A helical protein surface that mixes small aliphatic side chains with glutamines and exposed backbone poses a double problem: a binder has to cover the nonpolar patches without stranding the polar groups between them. That is the task here, for an antibody Fv against an XRE family transcriptional regulator from the Terrabacteria group. All structures are computed, and every verdict on binding rests on a prediction of interface quality, not on measurement.

The target sequence, possibly one domain of the protein, is: MARISSPASEHIGARITAVRKSQHMTVDQLGVASRIDSSNIRSYESGRALMSLPSLVRIAEALGVEAGQLLDGVTSQMFGR

The starting Fv is: VH: QVQLVQSGAEVKKPGSSVKVSCKASGGTLLDYAVSWVRQAPGQGLEWMGGIIRLLDATNYAQKFQGRVTITADESTSTAYMELSSLRSEDTAVYYCARSDSRYQLGSLEYWGRGTLVTVSS VL: DIQMTQSPSTLSASVGDRVTITCRASEGYNKLLAWYQQKPGKAPKLLIYKTSSLQSGVPSRFSGSRSGTEFTLTISSLQPDDFATYYCQQSGFSSVTFGGGTKVEIK

Backbone model:
Amino acid sequence: MARISSPASEHIGARITAVRKSQHMTVDQLGVASRIDSSNIRSYESGRALMSLPSLVRIAEALGVEAGQLLDGVTSQMFGR
Amino acid sequence: QVQLVQSGAEVKKPGSSVKVSCKASGGTLLDYAVSWVRQAPGQGLEWMGGIIRLLDATNYAQKFQGRVTITADESTSTAYMELSSLRSEDTAVYYCARSDSRYQLGSLEYWGRGTLVTVSS
Amino acid sequence: DIQMTQSPSTLSASVGDRVTITCRASEGYNKLLAWYQQKPGKAPKLLIYKTSSLQSGVPSRFSGSRSGTEFTLTISSLQPDDFATYYCQQSGFSSVTFGGGTKVEIK
């Protein structure tokens, strides 16, 4: 059963999806480039799971962006409920 | 140090095709993205396309879509660019360049010396 | 598609001058940028990658910076070896775009 972990995970996931699609990169290609299983990439993009900081950095590098761009608009309240 | 070696200059007639090769000393070219960039006399740099072998991705600039084919031969660690239906405006120096990136087109860290292709009647 | 507008197209300067070359990305661009130097008859040479990182072997008088969609290459004190044409470049997974170039000429 999928679980929405926080508004933060939904926000970060949506930004990853938007950047990946703007480059016409598939989930599988992102998985190879980031060295993360495609199933985990799908979970991060959907917001069902929140990645670790190392995974966030690897995803940002694979997308060719700064990690901070994936966090744009994230606030501490988006983690706390 | 990495050097990119390209095939020699060519003189071609309009309507024909040209295929330029690119190979790295040391055999690591295809572990990185490879781009093809041309420069007409007195003009700026123009990206034609690139290949990211590790992702099985080949991309072309829209201007060249349908006329350019970029391939790689893993057994010889050689990249190729073929341009078809040549016209006089295709007279240029054609560069291959290796990216600093394995998974993005990236910054072009190493460049070949260029291959002059002259298209004349 | 991202367009890169590079300015000026030509710049006259003397040895010792501070030189500034600008590339402006079309709307929405927030990716990293590279700068190249090219001398006549030679392939381009990478100077700056990731907007501000100096390539190995490039003199420290070269620097790169960014403000919004505007990217700047600066040569703090122009040397005789620096008379050349300079190009900016953006890239991603699917495409690369070069600026139109800036020729730096001796005054």

Numbering runs sequentially along each chain. Binder residues carry VH or VL, and unprefixed residues belong to the target.

At the outset, VH Leu55 in CDR-H2 lies against Gln29, Val32 and Ala33, with a backbone hydrogen bond to Gln29. In CDR-H3, VH Tyr103 covers Ala33, while VH Gln104 rests on Gly64 and hydrogen-bonds to Gln23 and the Ala62 backbone. VL Phe93 in CDR-L3 spans Gln23, His24, Met25 and Gln29, its backbone bonded to Gln23. This is the first working design, and each variant is built on and compared with the best one so far.

The first variant, VH Leu55→Asn + VL Phe93→Leu, ranks far worse. A polar amide replaces the leucine beside Val32 and Ala33, and a smaller aliphatic group replaces the ring along Gln23 to Met25. The model cannot place this Fv reliably, so the new contacts are unknown, and either loss of nonpolar surface could be responsible.

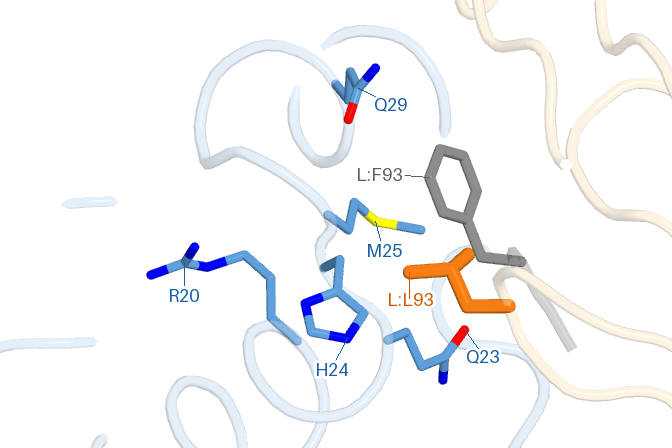
VL Phe93→Leu laid onto the earlier pose near Gln23, His24, Met25 and Gln29, with the old side chain gray, the new one orange and target residues blue. These views use one predicted model apiece and draw its polar contacts as dashes; the text follows the consensus of the predictions, so the two can differ.

VH Leu54→Ile + VH Tyr103→Arg underperforms badly in silico and yields no trustworthy pose. VH Leu54 only grazes Val32, and isoleucine keeps its character. Suspicion therefore falls on the arginine, which trades the ring over Ala33 for a flexible, charged chain that suits a methyl group poorly.

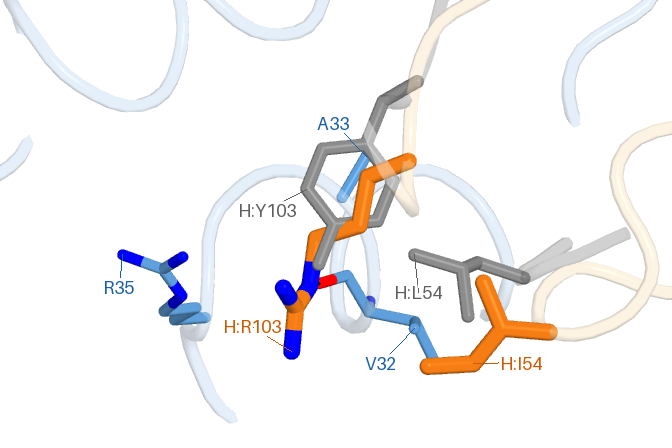
VH Leu54→Ile and VH Tyr103→Arg, with Val32, Ala33 and Arg35.

With VL Lys31→Asn + VL Phe93→Asp, the design again ranks far worse. The CDR-L1 lysine makes only a glancing contact with Val65, whereas the phenylalanine covers a broad patch. A short carboxylate cannot supply that surface and is costly to bury, a plausible reason why the docking becomes uncertain.

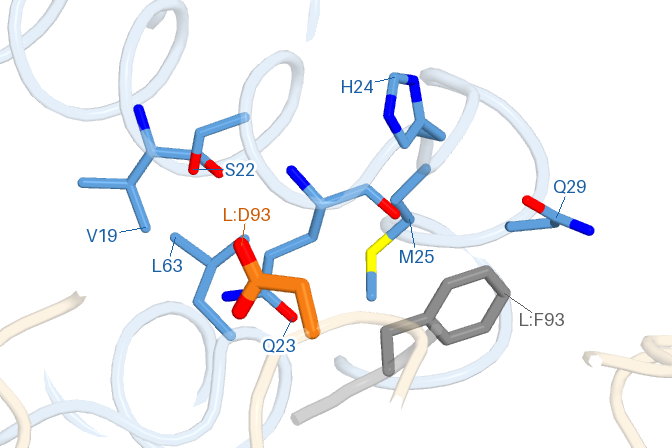
VL Phe93→Asp laid onto the earlier pose, near Gln23, His24, Met25 and Gln29.

VL Asn30→Leu + VL Leu32→Thr ranks about level with the working design, which stays. The original CDR-L1 residues just brush Gln69 and Glu66, respectively, and neither replacement holds a lasting contact. Little seems to be lost or gained at this edge.

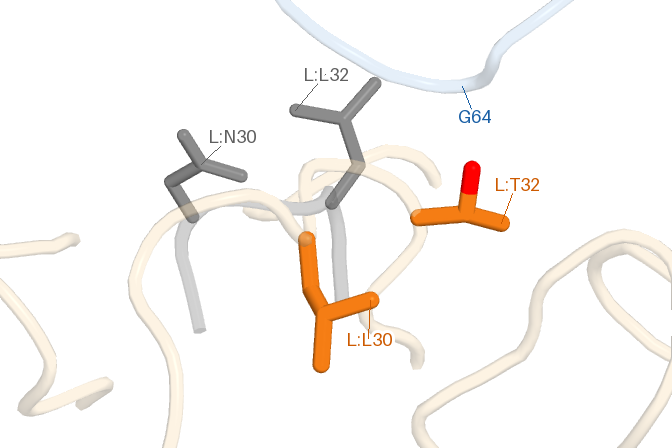
VL Asn30→Leu and VL Leu32→Thr near Gly64, with the old binder laid onto the new pose.

Next, VL Gly92→Tyr + VL Phe93→His underperforms by a wide margin in silico, with no dependable placement. Histidine keeps a flat ring, but a smaller and more polar one than phenylalanine offers Met25 and its neighbors. Tyrosine also adds bulk where glycine skims Gln23, and may crowd the loop.

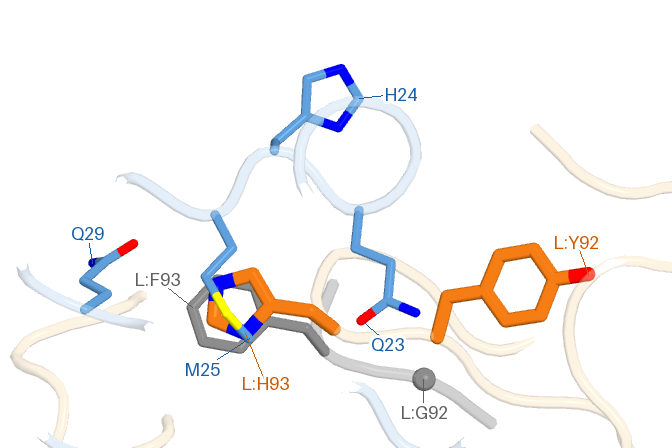
VL Gly92→Tyr and VL Phe93→His, with Gln23, His24, Met25 and Gln29.

VH Leu55→Asp + VL Leu32→Glu ranks far worse, and its binding geometry is unresolved. Both changes turn leucine into an acid. The first would put charge against Val32 and Ala33, and the second would bring it near Glu66, so poor solvation and repulsion are both candidate causes.

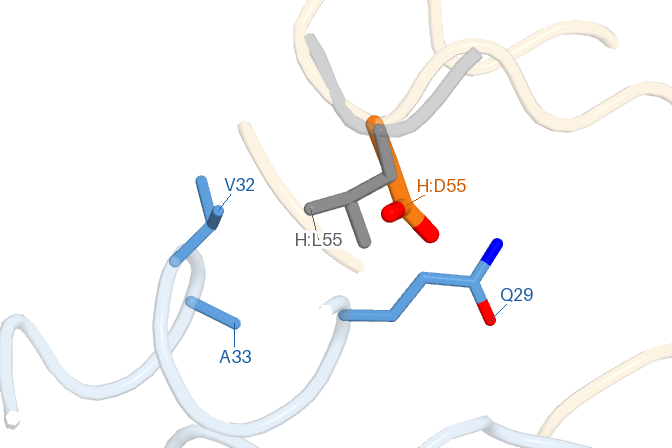
VH Leu55→Asp laid onto the earlier pose, beside Gln29, Val32 and Ala33.

The pair VH Tyr103→Met + VL Ser94→Leu also falls far down the ranking. Methionine is hydrophobic but lacks the rigid face that tyrosine presents to Ala33. Leucine, meanwhile, enlarges a CDR-L3 residue at the fringe of Gln23 and His24. Without a credible pose, the two effects cannot be separated.

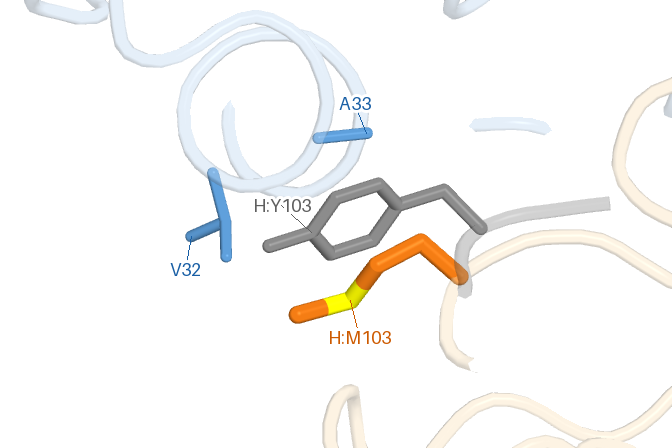
VH Tyr103→Met, with Val32 and Ala33.

VL Lys31→Ile + VL Phe93→Leu underperforms heavily in silico, and the Fv finds no settled position. Isoleucine should be chemically compatible with Val65, which the lysine hardly reaches. The common thread with the first variant is leucine at VL 93, suggesting that hydrophobicity alone does not replace the phenyl ring.

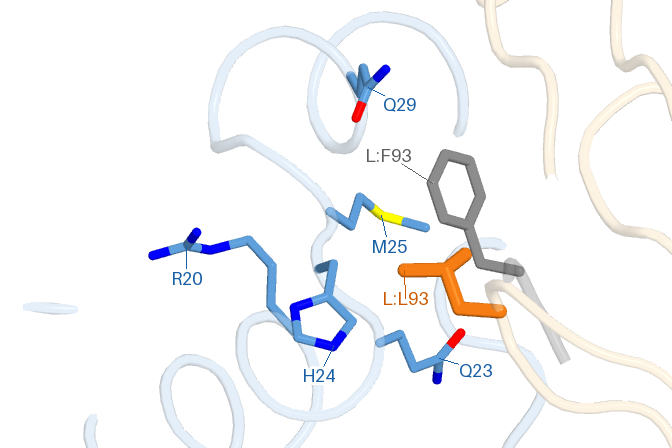
VL Phe93→Leu laid onto the earlier pose, with Arg20, Gln23, His24, Met25 and Gln29.

VH Gln104→His + VL Ser94→Tyr ranks worse, though less dramatically. The glutamine links Gln23 to the Ala62 backbone, and a stiffer imidazole may not reproduce that geometry. Tyrosine also needs much more room than serine beside Gln23 and His24. The pose is too uncertain to test either idea.

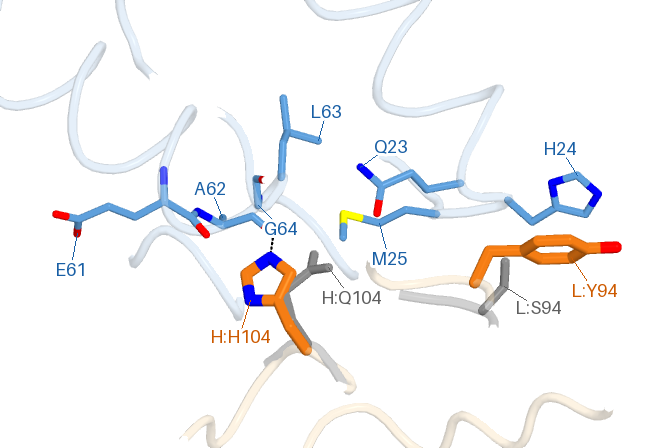
VH Gln104→His and VL Ser94→Tyr, with Gln23, His24, Ala62 and Gly64.

For VH Tyr103→Asp + VL Leu32→Asn, the ranking is again worse. Aspartate removes the aromatic cover from Ala33, while asparagine alters a marginal contact with Glu66. No reliable complex emerges, but since VL 32 has already accepted threonine in one variant, the missing tyrosine is the likelier cause.

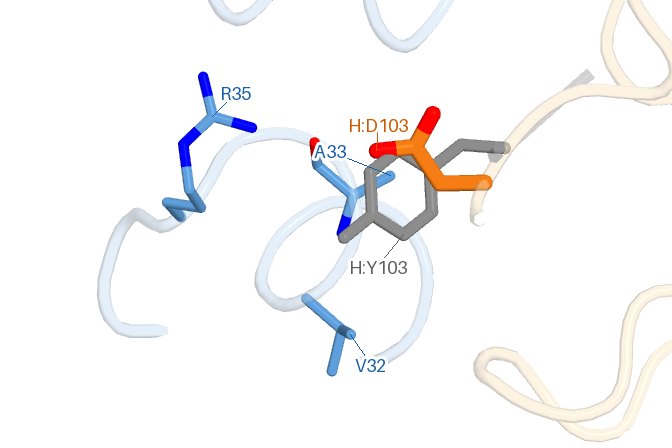
VH Tyr103→Asp, with Val32, Ala33 and Arg35.

VH Leu55→Tyr + VH Tyr103→Leu ranks far worse. This swap preserves the overall composition around Val32 and Ala33, yet the model can no longer dock the Fv convincingly. Shape apparently matters: the ring may be too large at VH 55, the leucine too short at VH 103, or both.

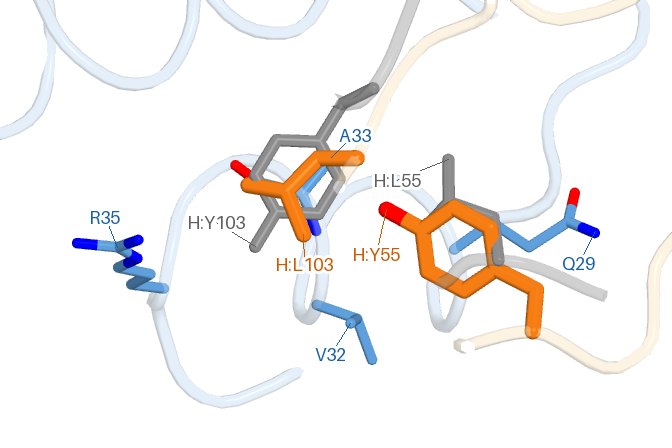
VH Leu55→Tyr and VH Tyr103→Leu, with Gln29, Val32, Ala33 and Arg35.

VL Lys31→Phe + VL Gly92→Ser outperforms the working design in silico and takes its place. Where lysine only approached Val65, phenylalanine now lies against Val19, Gln23 and Val65, and serine turns the faint glycine contact with Gln23 into real packing. A ring bridging valines from separate parts of the target is an attractive explanation, since it shields nonpolar surface without burying charge, but the serine may share the credit.

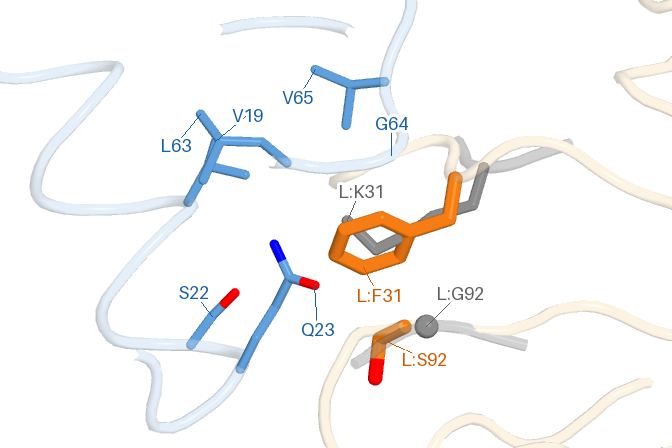
VL Lys31→Phe and VL Gly92→Ser, with Val19, Ser22, Gln23 and Val65.

On this new background, VH Leu55→Ser + VH Tyr103→Leu ranks far worse and has no well-defined pose. Serine gives up the leucine's nonpolar contact with Val32, and the ring over Ala33 goes too. The hydrogen bond from VH 55 to Gln29 uses the binder's backbone, so serine could retain it in principle, but the side chain probably helps hold it in position.

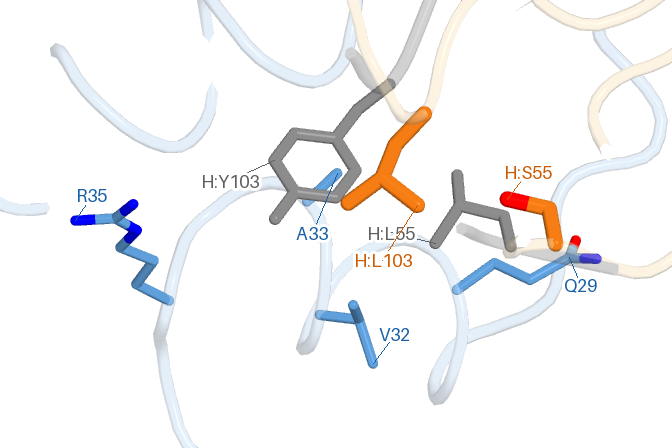
VH Leu55→Ser and VH Tyr103→Leu, with Gln29, Val32, Ala33 and Arg35.

A large drop in rank follows VH Tyr103→Arg + VL Ser94→Gly. In the working design, VL Ser94 sits against Gln23 and hydrogen-bonds to its backbone. Glycine removes that side chain and may loosen CDR-L3, while arginine again displaces the tyrosine from Ala33. The variant's own contacts cannot be read with confidence.

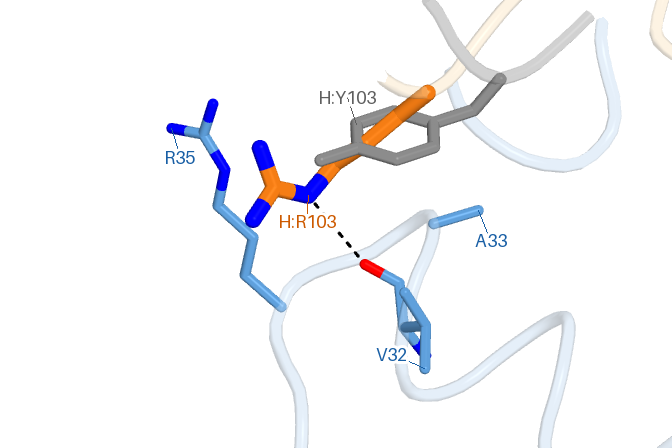
VH Tyr103→Arg, with Val32, Ala33 and Arg35.

VL Tyr29→Phe + VL Leu33→Phe ranks better and becomes the working design. At VL 29, phenylalanine meets the same helical patch as tyrosine, namely Ala18, Val19 and Ser22, while VL 33 has no persistent target contact before or after. The contacts thus leave the gain unexplained. Shedding a hydroxyl beside a largely nonpolar patch could help, as could firmer support for CDR-L1.

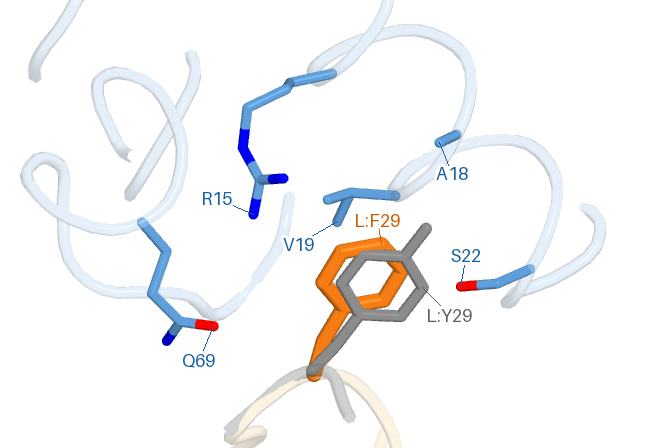
VL Tyr29→Phe, with Arg15, Ala18, Val19 and Ser22.

VL Asn30→Arg + VL Ser53→Thr outperforms that design in silico, and both changes are carried forward. Arginine keeps the backbone hydrogen bond that VL Asn30 by now makes to Gln69, and adds packing against the same residue. VL 53, in CDR-L2, stays clear of the target either way. The longer reach of arginine is the likelier source of the gain, which comes despite the loss of the bond from VL Ser94 to the Gln23 backbone.

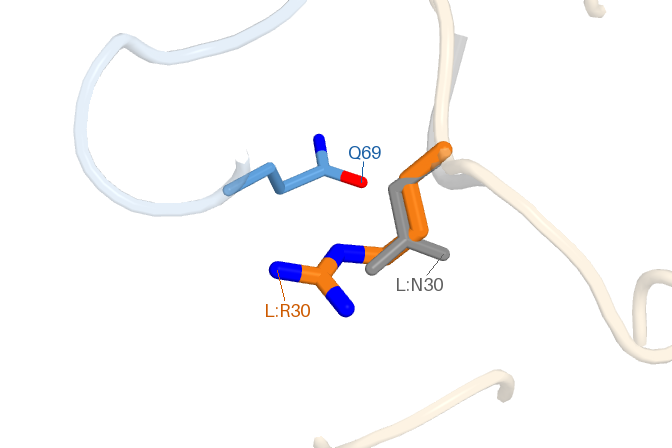
VL Asn30→Arg, with Gln69.

VH Leu54→Asn + VH Thr58→Ile underperforms in silico and is dropped. Asparagine grazes Val32 just as leucine does, and VH 58 engages the target in neither form. Across the interface, VL Phe29 loses its contact with Ser22. Changes in CDR-H2 may shift the whole Fv a little, but the local contacts do not account for the result.

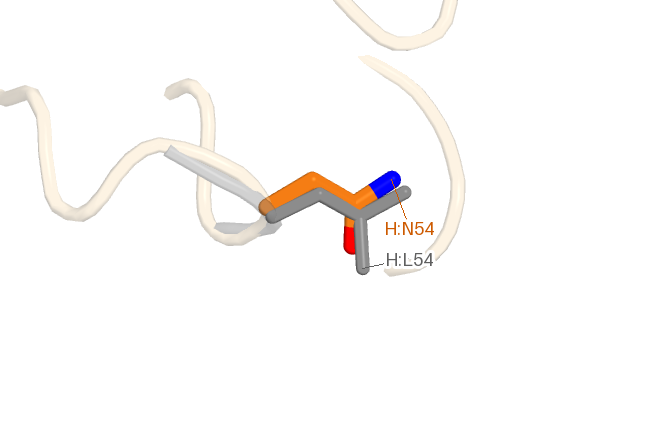
VH Leu54→Asn, with no target residue close enough to be drawn.

VH Asp56→Gly + VH Glu109→Gln leaves the ranking essentially unchanged, so the working design stands. VH 56 remains at the margin of Gln29, and VH 109 in CDR-H3 has no sustained contact in either version. Neither acidic side chain appears to contribute much.

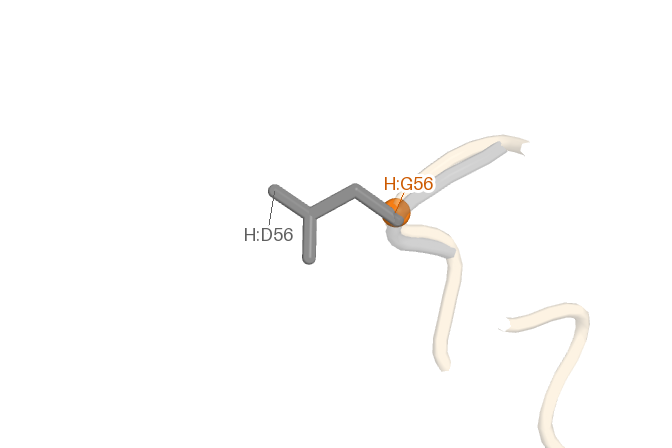
VH Asp56→Gly, with no target residue close enough to be drawn.

The best design overall carries VL Tyr29→Phe + VL Asn30→Arg + VL Lys31→Phe + VL Leu33→Phe + VL Ser53→Thr + VL Gly92→Ser, with VH untouched. It ranks far better than the start, and its interface is predicted with confidence.

Its sequence is: VH: QVQLVQSGAEVKKPGSSVKVSCKASGGTLLDYAVSWVRQAPGQGLEWMGGIIRLLDATNYAQKFQGRVTITADESTSTAYMELSSLRSEDTAVYYCARSDSRYQLGSLEYWGRGTLVTVSS VL: DIQMTQSPSTLSASVGDRVTITCRASEGFRFLFAWYQQKPGKAPKLLIYKTSTLQSGVPSRFSGSRSGTEFTLTISSLQPDDFATYYCQQSSFSSVTFGGGTKVEIK

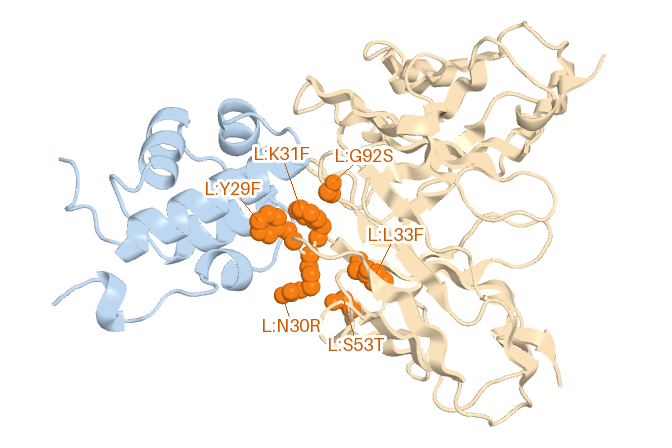
The final complex, with the target pale blue, the binder pale orange and the side chains that differ from the start as orange spheres.

For this target, the predictions favor keeping the original core: phenylalanine at VL 93 across Gln23, His24, Met25 and Gln29, leucine at VH 55 against Gln29 and Val32, and tyrosine at VH 103 over Ala33. They also favor glutamine at VH 104, which rests on Gly64 and retains its bond to the Ala62 backbone. Every variant that alters one of these ranks worse, although each carries a second change.

Around that core, the models favor extending CDR-L1. Phenyl rings at VL 29 and VL 31 cover Ala18, Val19, Ser22, Gln23 and Val65, arginine at VL 30 reaches along Gln69, and the original VL Leu32 now meets Gly64. In CDR-L3, small serines at VL 92 and VL 94 suit the space beside Gln23. What the predictions discourage is charged or small polar side chains against Val32 and Ala33, bulky residues flanking VL Phe93, and the assumption that one hydrophobic side chain can stand in for another in the core.